# Side-chain substitutions in a minibinder against photosystem reaction center subunit H

The starting design was an 89-residue helical minibinder, set mainly against the strands and loops of photosystem reaction center subunit H from Bacillaceae. All structures and effects on binding described here came from computation, not experiment.

Target, possibly one domain of the protein: MYLKAGCTLRAFSLLKAVSVYTENGTKFGQVHDLAINESGSIIGLLIRRPSLFRSSFFVPLEDVLIFGRDEVMIAENAHRNSRFNGYTMYSHVPLAGKMLLSSQGEELGLLHDVYFDEKKGTIVAYEASDGFFADISEGTKIIKSTCPPIFGKDAVVITVYDQ

Starting design: VDFDDVDKSGLTESELEEFDILRDEFKDLYEEAYDEAYEEFGIDPEEVSEDEQKLVKVYVQSVLKEVGKSGLTPKEKKIFKRLFKLIKQ

Here is the predicted structure of the unmutated complex.
Amino acid sequence: MYLKAGCTLRAFSLLKAVSVYTENGTKFGQVHDLAINESGSIIGLLIRRPSLFRSSFFVPLEDVLIFGRDEVMIAENAHRNSRFNGYTMYSHVPLAGKMLLSSQGEELGLLHDVYFDEKKGTIVAYEASDGFFADISEGTKIIKSTCPPIFGKDAVVITVYDQ
Amino acid sequence: VDFDDVDKSGLTESELEEFDILRDEFKDLYEEAYDEAYEEFGIDPEEVSEDEQKLVKVYVQSVLKEVGKSGLTPKEKKIFKRLFKLIKQ
């Protein structure tokens, strides 16, 4: 039997603003954003420290020890970079609000949230909406896609399992 | 979700006669949509995390919303909307 010892799936929207601690119990800051490379892999977190105006530190995914409900724990010796190359959901090179397209060019909706595997750093599903704001009455939908996306200037192309 | 908690106020006698049948059909669709989501994403229904619950809830609501767009009678649509309101909460 494969034991599902715990949840490895994370919704970014539930992770945003969660407090970040080092493994020695020192509060480091709060999750500000998700760092995503050009191949669509989650490579780490952007963490905002409350005492620093607008600065965020990139913490690589391998230095995140625990993705908890109420807290994120990072290694005491976690690398704390001021820069990274890639995409974010909201802040740096934002993906939220881009149109999701199928590989056949079908408009799937505007990107609202991503669900990723915390261990592998892979996106497993996208949450899409018809509008720019989350409270649009039509709501959102789930699009399963585990293949690498293609990030364009105005759109994200994803592979949809069942056409 | 307790589908017996649906607001029955303002339903006609005709609507009340069909209510139990439509509720049970809705419940079956709801349970089937949950089972589909659990299978599709490899989720253990006995150990569903908050993140998994968010994903599954959005999936299920989307599936049932599509059912509600099909050619329901006005009576069925009235009852469907009340039942759907319970799962959105």

The binder's second helix made most of the contacts. Its Asp51 paired with target Arg10, and its Lys54 with target Asp113 and Glu127, while its Leu55, Val58 and Tyr59 gathered around target Ile142. From the first helix, Phe41 joined this nonpolar cluster and Glu40 held target Lys144.

Each round altered the working design, the best binder up to that point, and was judged against it.

## Round 1: Glu52 to aspartate, Lys54 to arginine

With aspartate in place of Glu52 and arginine in place of Lys54, the predicted verdict was an impaired binder. The variant could not be placed reliably. Glu52 had paired with target Lys4, and Lys54 with target Asp113 and Glu127. Both charges were preserved, so side-chain length or shape may have mattered.

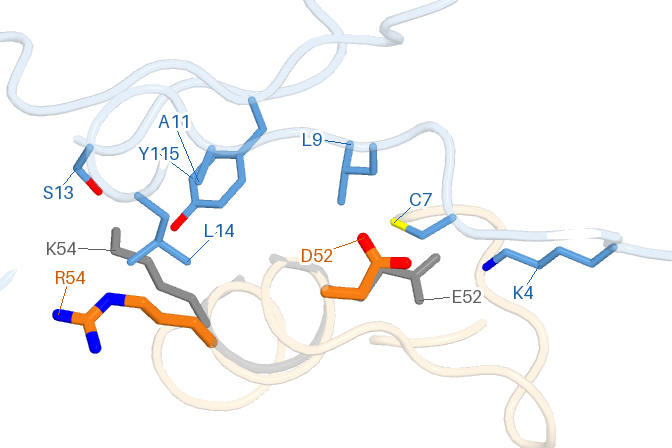
Aspartate 52 and arginine 54 (orange) are overlaid on the earlier pose, with the old side chains in gray and target residues, including Lys4, Leu9 and Tyr115, in blue. Here and below, any dashes link polar atoms that lie close in one sampled model; the text follows the consensus of the predictions, so the two can differ.

## Round 2: Ile43 to threonine, Lys69 to serine

Threonine in place of Ile43, with serine in place of Lys69, was a predicted loss for binding. No dependable pose emerged. Neither original residue, in a loop and the second helix respectively, had touched the target consistently, so the contacts left this unexplained.

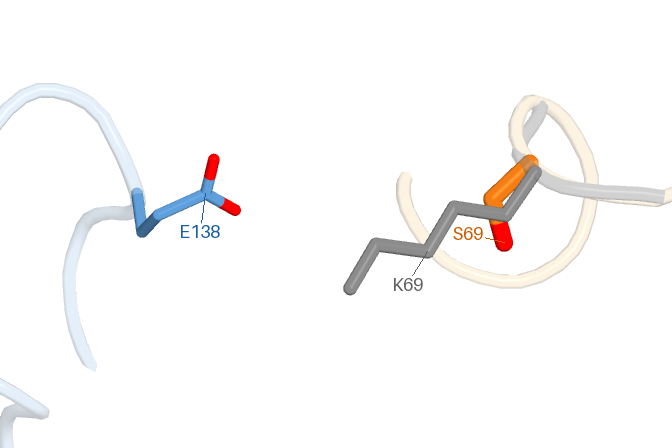
Serine in place of Lys69 is overlaid on the earlier pose, with target Glu138.

## Round 3: Glu50 to proline, Lys69 to arginine

Next to the working design, the variant with proline in place of Glu50 and arginine in place of Lys69 was predicted to bind better. Position 50, at the start of the second helix, where proline is often tolerated, moved its contact from target Leu14 to target Arg69. The binder's own new Arg69 formed a salt bridge with target Asp130, which lysine had lacked. Both substitutions were carried forward, their contributions unresolved.

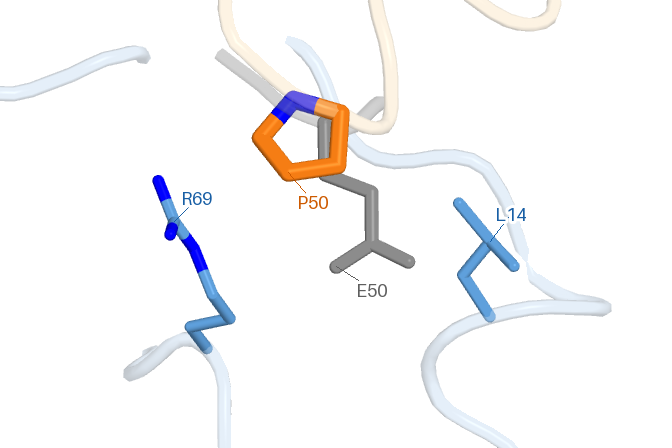
Proline in place of Glu50 is shown with target Leu14 and Arg69.

## Round 4: Leu55 to valine

Benchmarked against the working design, valine in place of Leu55 ranked lower for predicted binding. It still met target Tyr115 and Ile142, and also touched target Leu9. Shorter and less suited to a helix, valine may have filled this nonpolar site less well.

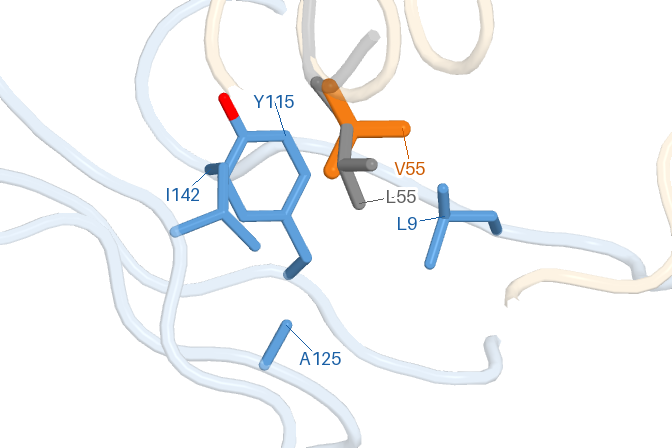
Valine in place of Leu55 is shown with target Leu9, Tyr115 and Ile142.

## Round 5: Glu47 to tryptophan

The variant with tryptophan in place of Glu47 showed essentially unchanged predicted binding. This loop position had only grazed target Ala5. Tryptophan lay against target Lys4 and formed a backbone hydrogen bond with it, and binder Glu52 regained a salt bridge to that lysine. These peripheral contacts apparently added little, and the substitution was not kept.

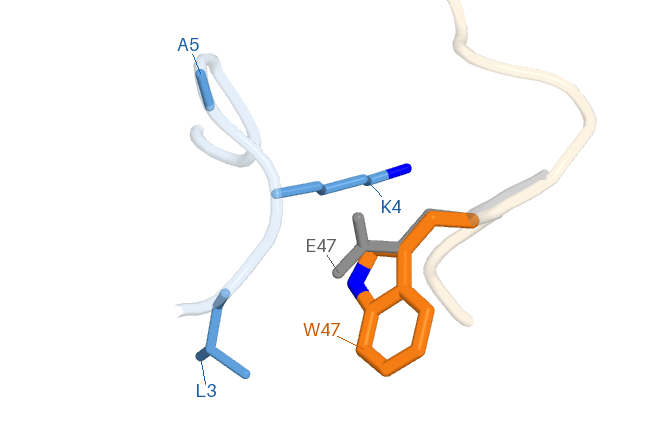
Tryptophan in place of Glu47 is shown with target Leu3, Lys4 and Ala5.

## Round 6: Glu40 to phenylalanine

For phenylalanine in place of Glu40, the computed verdict was an impaired binder. It kept the backbone hydrogen bond and packing with target Lys144 and reached target Gln163, but could form no salt bridge. Binder Phe41 also lost target Ala125, and binder Arg69 lost target Asp130, suggesting that the bulky, neutral ring disturbed the wider fit.

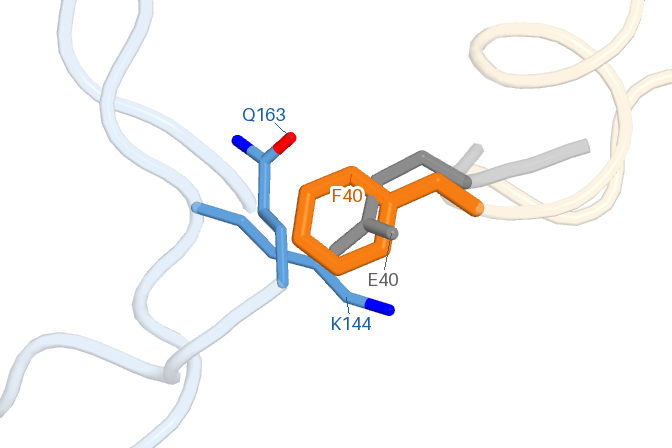
Phenylalanine in place of Glu40 is shown with target Lys144 and Gln163.

## Round 7: Asp51 to threonine, Arg69 to glutamate

Threonine in place of Asp51, with glutamate in place of Arg69, amounted to a loss for modelled binding. Threonine nestled among target Leu9, Arg10, Ala11 and Tyr115 but gave up the salt bridge to target Arg10. Glutamate lost the pairing with target Asp130, whose charge it shared. Either loss could have outweighed a new hydrogen bond from binder Lys54 to target Ser13.

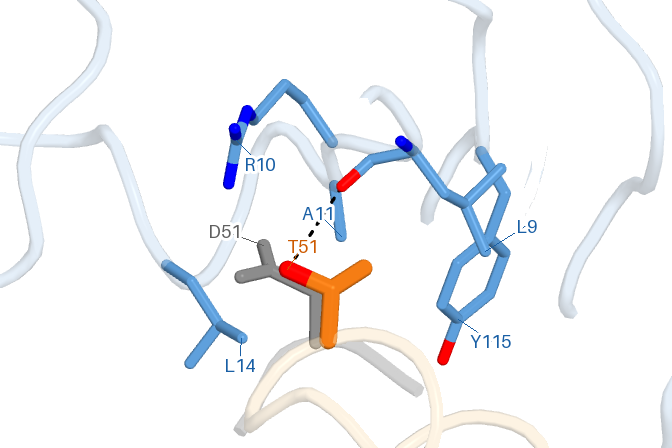
Threonine in place of Asp51 is shown with target Leu9, Arg10, Ala11 and Tyr115.

## Round 8: Glu40 to arginine, Asp51 to alanine

Relative to the working design, the variant with arginine in place of Glu40 and alanine in place of Asp51 was expected to bind far worse. Its position on the target was uncertain. The original acids had paired with target Lys144 and Arg10, so the substitutions plausibly introduced repulsion at one site and removed attraction at the other.

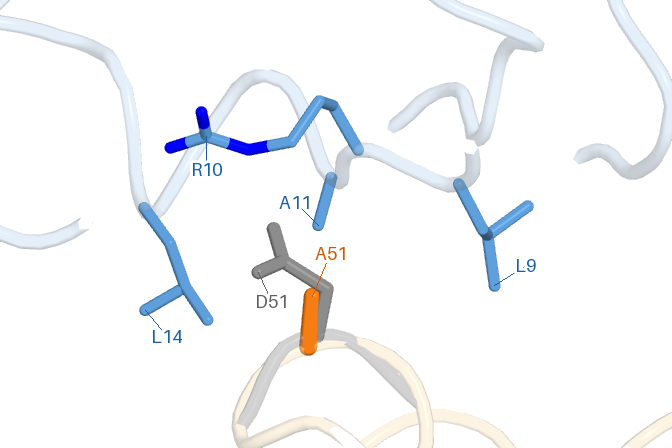
Alanine in place of Asp51 is overlaid on the earlier pose, with target Arg10 and Ala11.

## Round 9: Lys65 to arginine

Measured against the working design by computation, arginine in place of Lys65 ranked higher for binding. Lysine, in the second helix, had by then formed a salt bridge with target Asp130. Arginine kept it, rested against target Asp130 and Gly139, and hydrogen-bonded to the backbone of target Thr140. Its broad guanidinium group probably let it engage acid and backbone together. Elsewhere, binder Glu52 paired with target Lys4 and binder Phe84 met target Ile136. The substitution was carried forward.

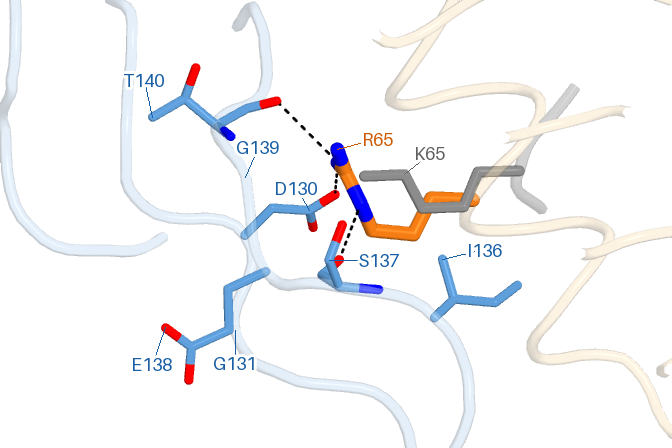
Arginine in place of Lys65 is shown with target Asp130, Gly139 and Thr140.

## Round 10: Val58 to threonine, Gln61 to phenylalanine

The variant with threonine in place of Val58 and phenylalanine in place of Gln61 showed poorer predicted binding. Threonine, similar in shape to valine, kept the packing against target Glu127, Thr140, Lys141 and Ile142. Position 61 had no lasting target contact before or after, and binder Lys77 gained a salt bridge with target Asp135. These contacts did not account for the decline.

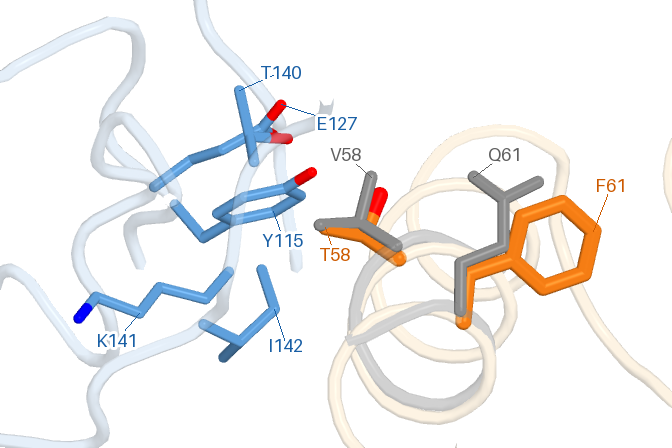
Threonine 58 and phenylalanine 61 are shown with target Glu127, Thr140, Lys141 and Ile142.

## Round 11: Lys77 to glutamine

With glutamine in place of Lys77, the predicted verdict was a roughly equivalent binder. This third-helix position went from brushing target Phe133 to resting against it, suggesting that neither the charge nor the closer contact mattered much. Lysine was retained.

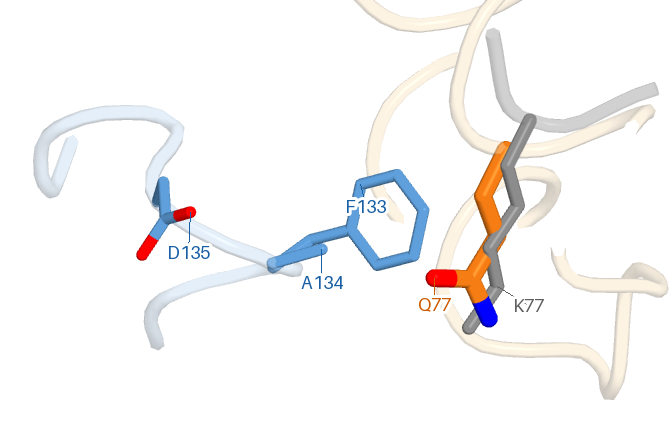
Glutamine in place of Lys77 is shown with target Phe133, Ala134 and Asp135.

## Round 12: Glu40 to aspartate

Aspartate in place of Glu40 was of little consequence for predicted binding and was not adopted. The shorter acid kept only the backbone hydrogen bond to target Lys144. The salt bridge therefore seemed dispensable, and phenylalanine's earlier penalty more likely reflected its bulk or the absence of nearby negative charge.

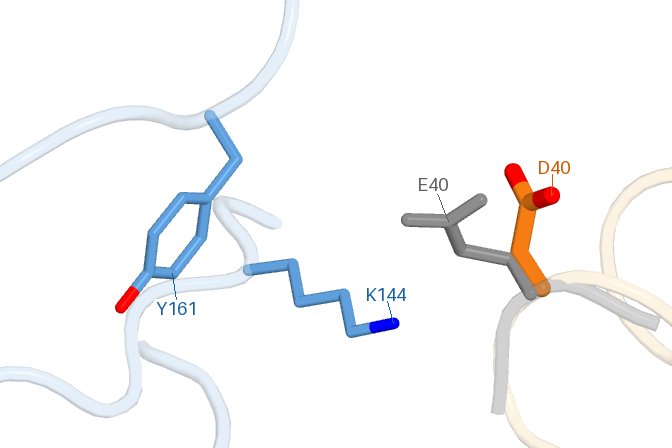
Aspartate in place of Glu40 is shown with target Lys144 and Tyr161.

## Round 13: Val58 to threonine, Ser62 to glycine

Compared with the working design, the variant with threonine in place of Val58 and glycine in place of Ser62 was predicted to bind better. Threonine again preserved valine's contacts. Serine had lain against target Lys141, whereas glycine only skimmed it and target Asp130. Removing that side chain may have let the helix settle closer, but neither substitution was tested alone. Both were carried forward.

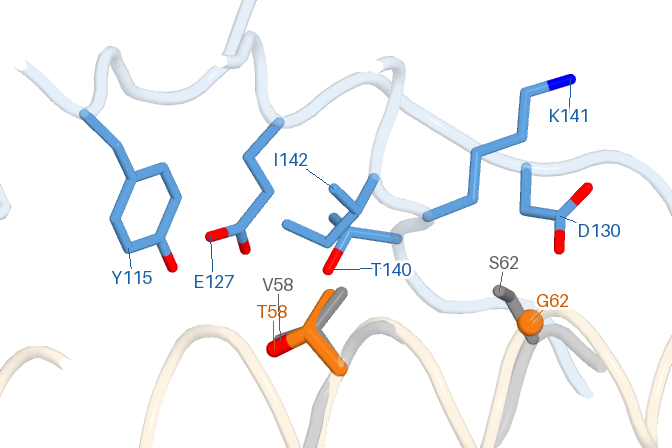
Threonine 58 and glycine 62 are shown with target Glu127, Asp130, Lys141 and Ile142.

## Round 14: Asp51 to tryptophan, Thr58 to lysine

Set against the working design, tryptophan in place of Asp51 with lysine in place of Thr58 ranked far lower for predicted binding. No trustworthy pose was obtained. Tryptophan could not reproduce the salt bridge to target Arg10, and lysine may have been too long for the site against target residues 140 to 142.

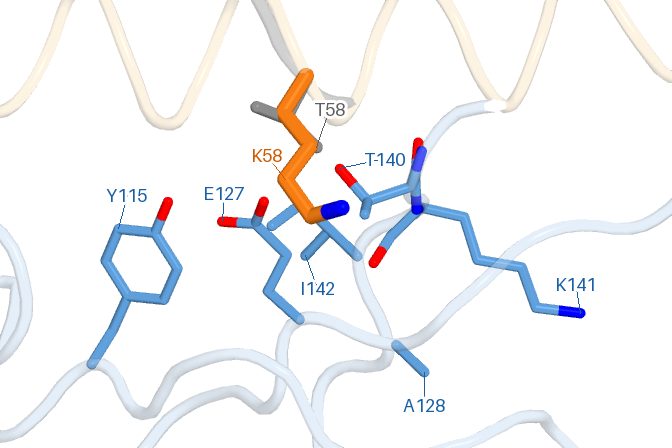
Lysine in place of Thr58 is overlaid on the earlier pose, with target Glu127, Thr140 and Ile142.

## Round 15: Phe41 to leucine, Glu46 to alanine

The variant with leucine in place of Phe41 and alanine in place of Glu46 showed much poorer computed binding. Phenylalanine had covered target Ala125, Ile142 and Lys144, whereas leucine met only target Leu3. Loop position 46 had no persistent contact in either form, making the lost aromatic packing the likelier, though unproven, cause.

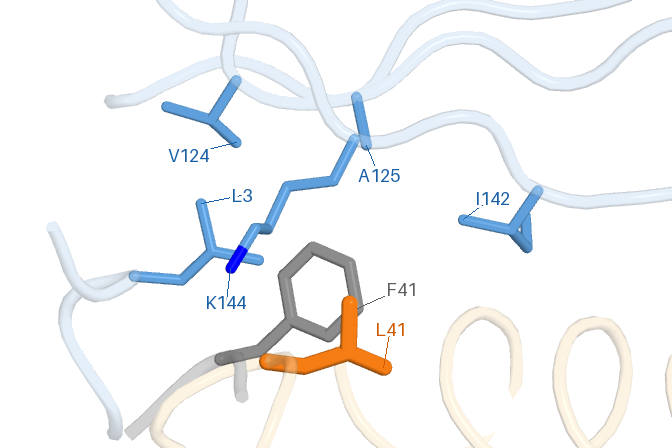
Leucine in place of Phe41 is shown with target Leu3, Ala125, Ile142 and Lys144.

## Round 16: Lys85 to leucine

For leucine in place of Lys85, the modelled verdict was a comparable binder. Lysine, in the third helix, had made no regular target contact. Leucine reached target Ile136, as did binder Lys88, but further covering this loop residue apparently offered little. The substitution was set aside.

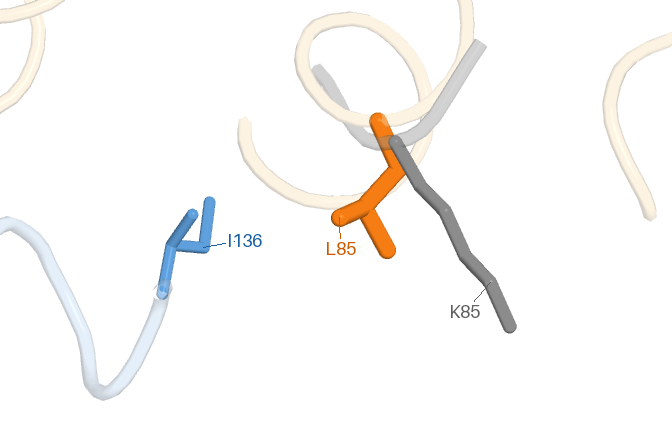
Leucine in place of Lys85 is shown with target Ile136.

## Round 17: Glu52 to lysine, Arg65 to lysine

Lysine in place of both Glu52 and Arg65 was a large loss for predicted binding. Position 52 still touched target Leu9, but now carried positive charge near target Lys4. Lys65 kept the salt bridge to target Asp130 and the hydrogen bond to target Thr140, yet lost arginine's packing against target Asp130, Phe133 and Gly139. This agreed with round 9, although the charge reversal may also have contributed.

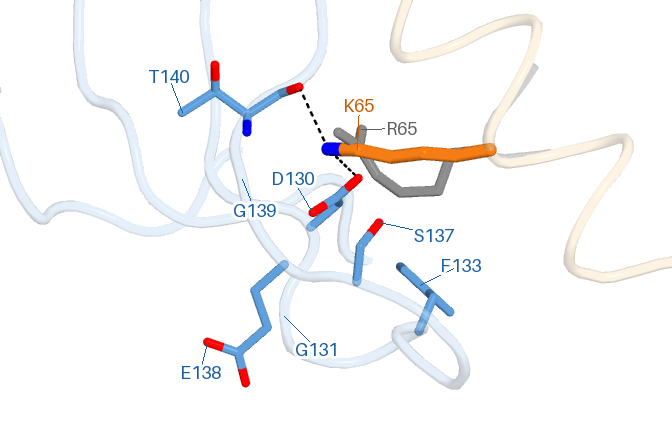
Lysine in place of Arg65 is shown with target Asp130, Phe133, Gly139 and Thr140.

## Round 18: Arg69 to methionine, Lys81 to arginine

Next to the working design, the variant with methionine in place of Arg69 and arginine in place of Lys81 was predicted to bind far worse. Methionine lay against target Ser137, losing the salt bridge to target Asp130 and the backbone hydrogen bond to target Gly131. Arg81 kept lysine's pairing with target Asp135 but not its contact with target Ile136. Binder Arg65 also shifted toward target residues 136 to 138, suggesting a rearranged grip on this loop.

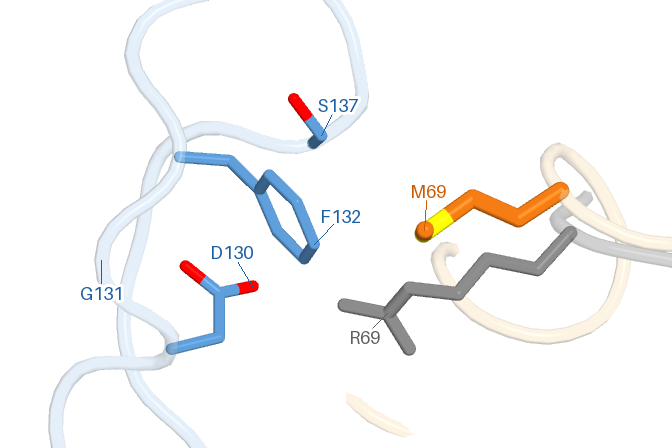
Methionine in place of Arg69 is shown with target Asp130, Gly131 and Ser137.

## The resulting design

The best design came from round 13 and carried Pro50, Thr58, Gly62, Arg65 and Arg69. Its interface was modelled with confidence, and it was predicted to bind far better than the starting design.

Final design: VDFDDVDKSGLTESELEEFDILRDEFKDLYEEAYDEAYEEFGIDPEEVSPDEQKLVKTYVQGVLREVGRSGLTPKEKKIFKRLFKLIKQ

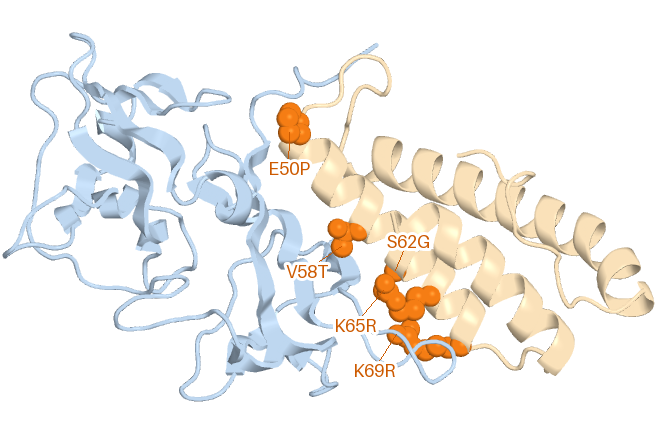
The final complex is shown with the target in pale blue, the binder in pale orange and side chains that differ from the start as orange spheres.

## What the predictions favored

At the center, the predictions favored close packing around target Ile142, supplied by aromatic Phe41 and Tyr59, leucine rather than valine at 55, and a compact residue at 58. Threonine at 58 was favored when paired with glycine at 62.

Charge complementarity flanked this core: binder Asp51 faced target Arg10, binder Lys54 faced target Asp113 and Glu127, and either acid served at 40 beside target Lys144. The target loop beginning at Asp130 favored arginine at binder position 65, the only isolated improvement, and probably also at 69. Binder Phe80 and Lys81 met the same loop at target Phe133, Asp135 and Ile136.

The predictions argued against phenylalanine at 40 and, on the weaker evidence of paired substitutions, against replacing Phe41, Asp51, Glu52, Lys54 or Arg69, or placing a long side chain at 58. Extra peripheral contacts from positions 47, 77 and 85 brought no clear predicted benefit.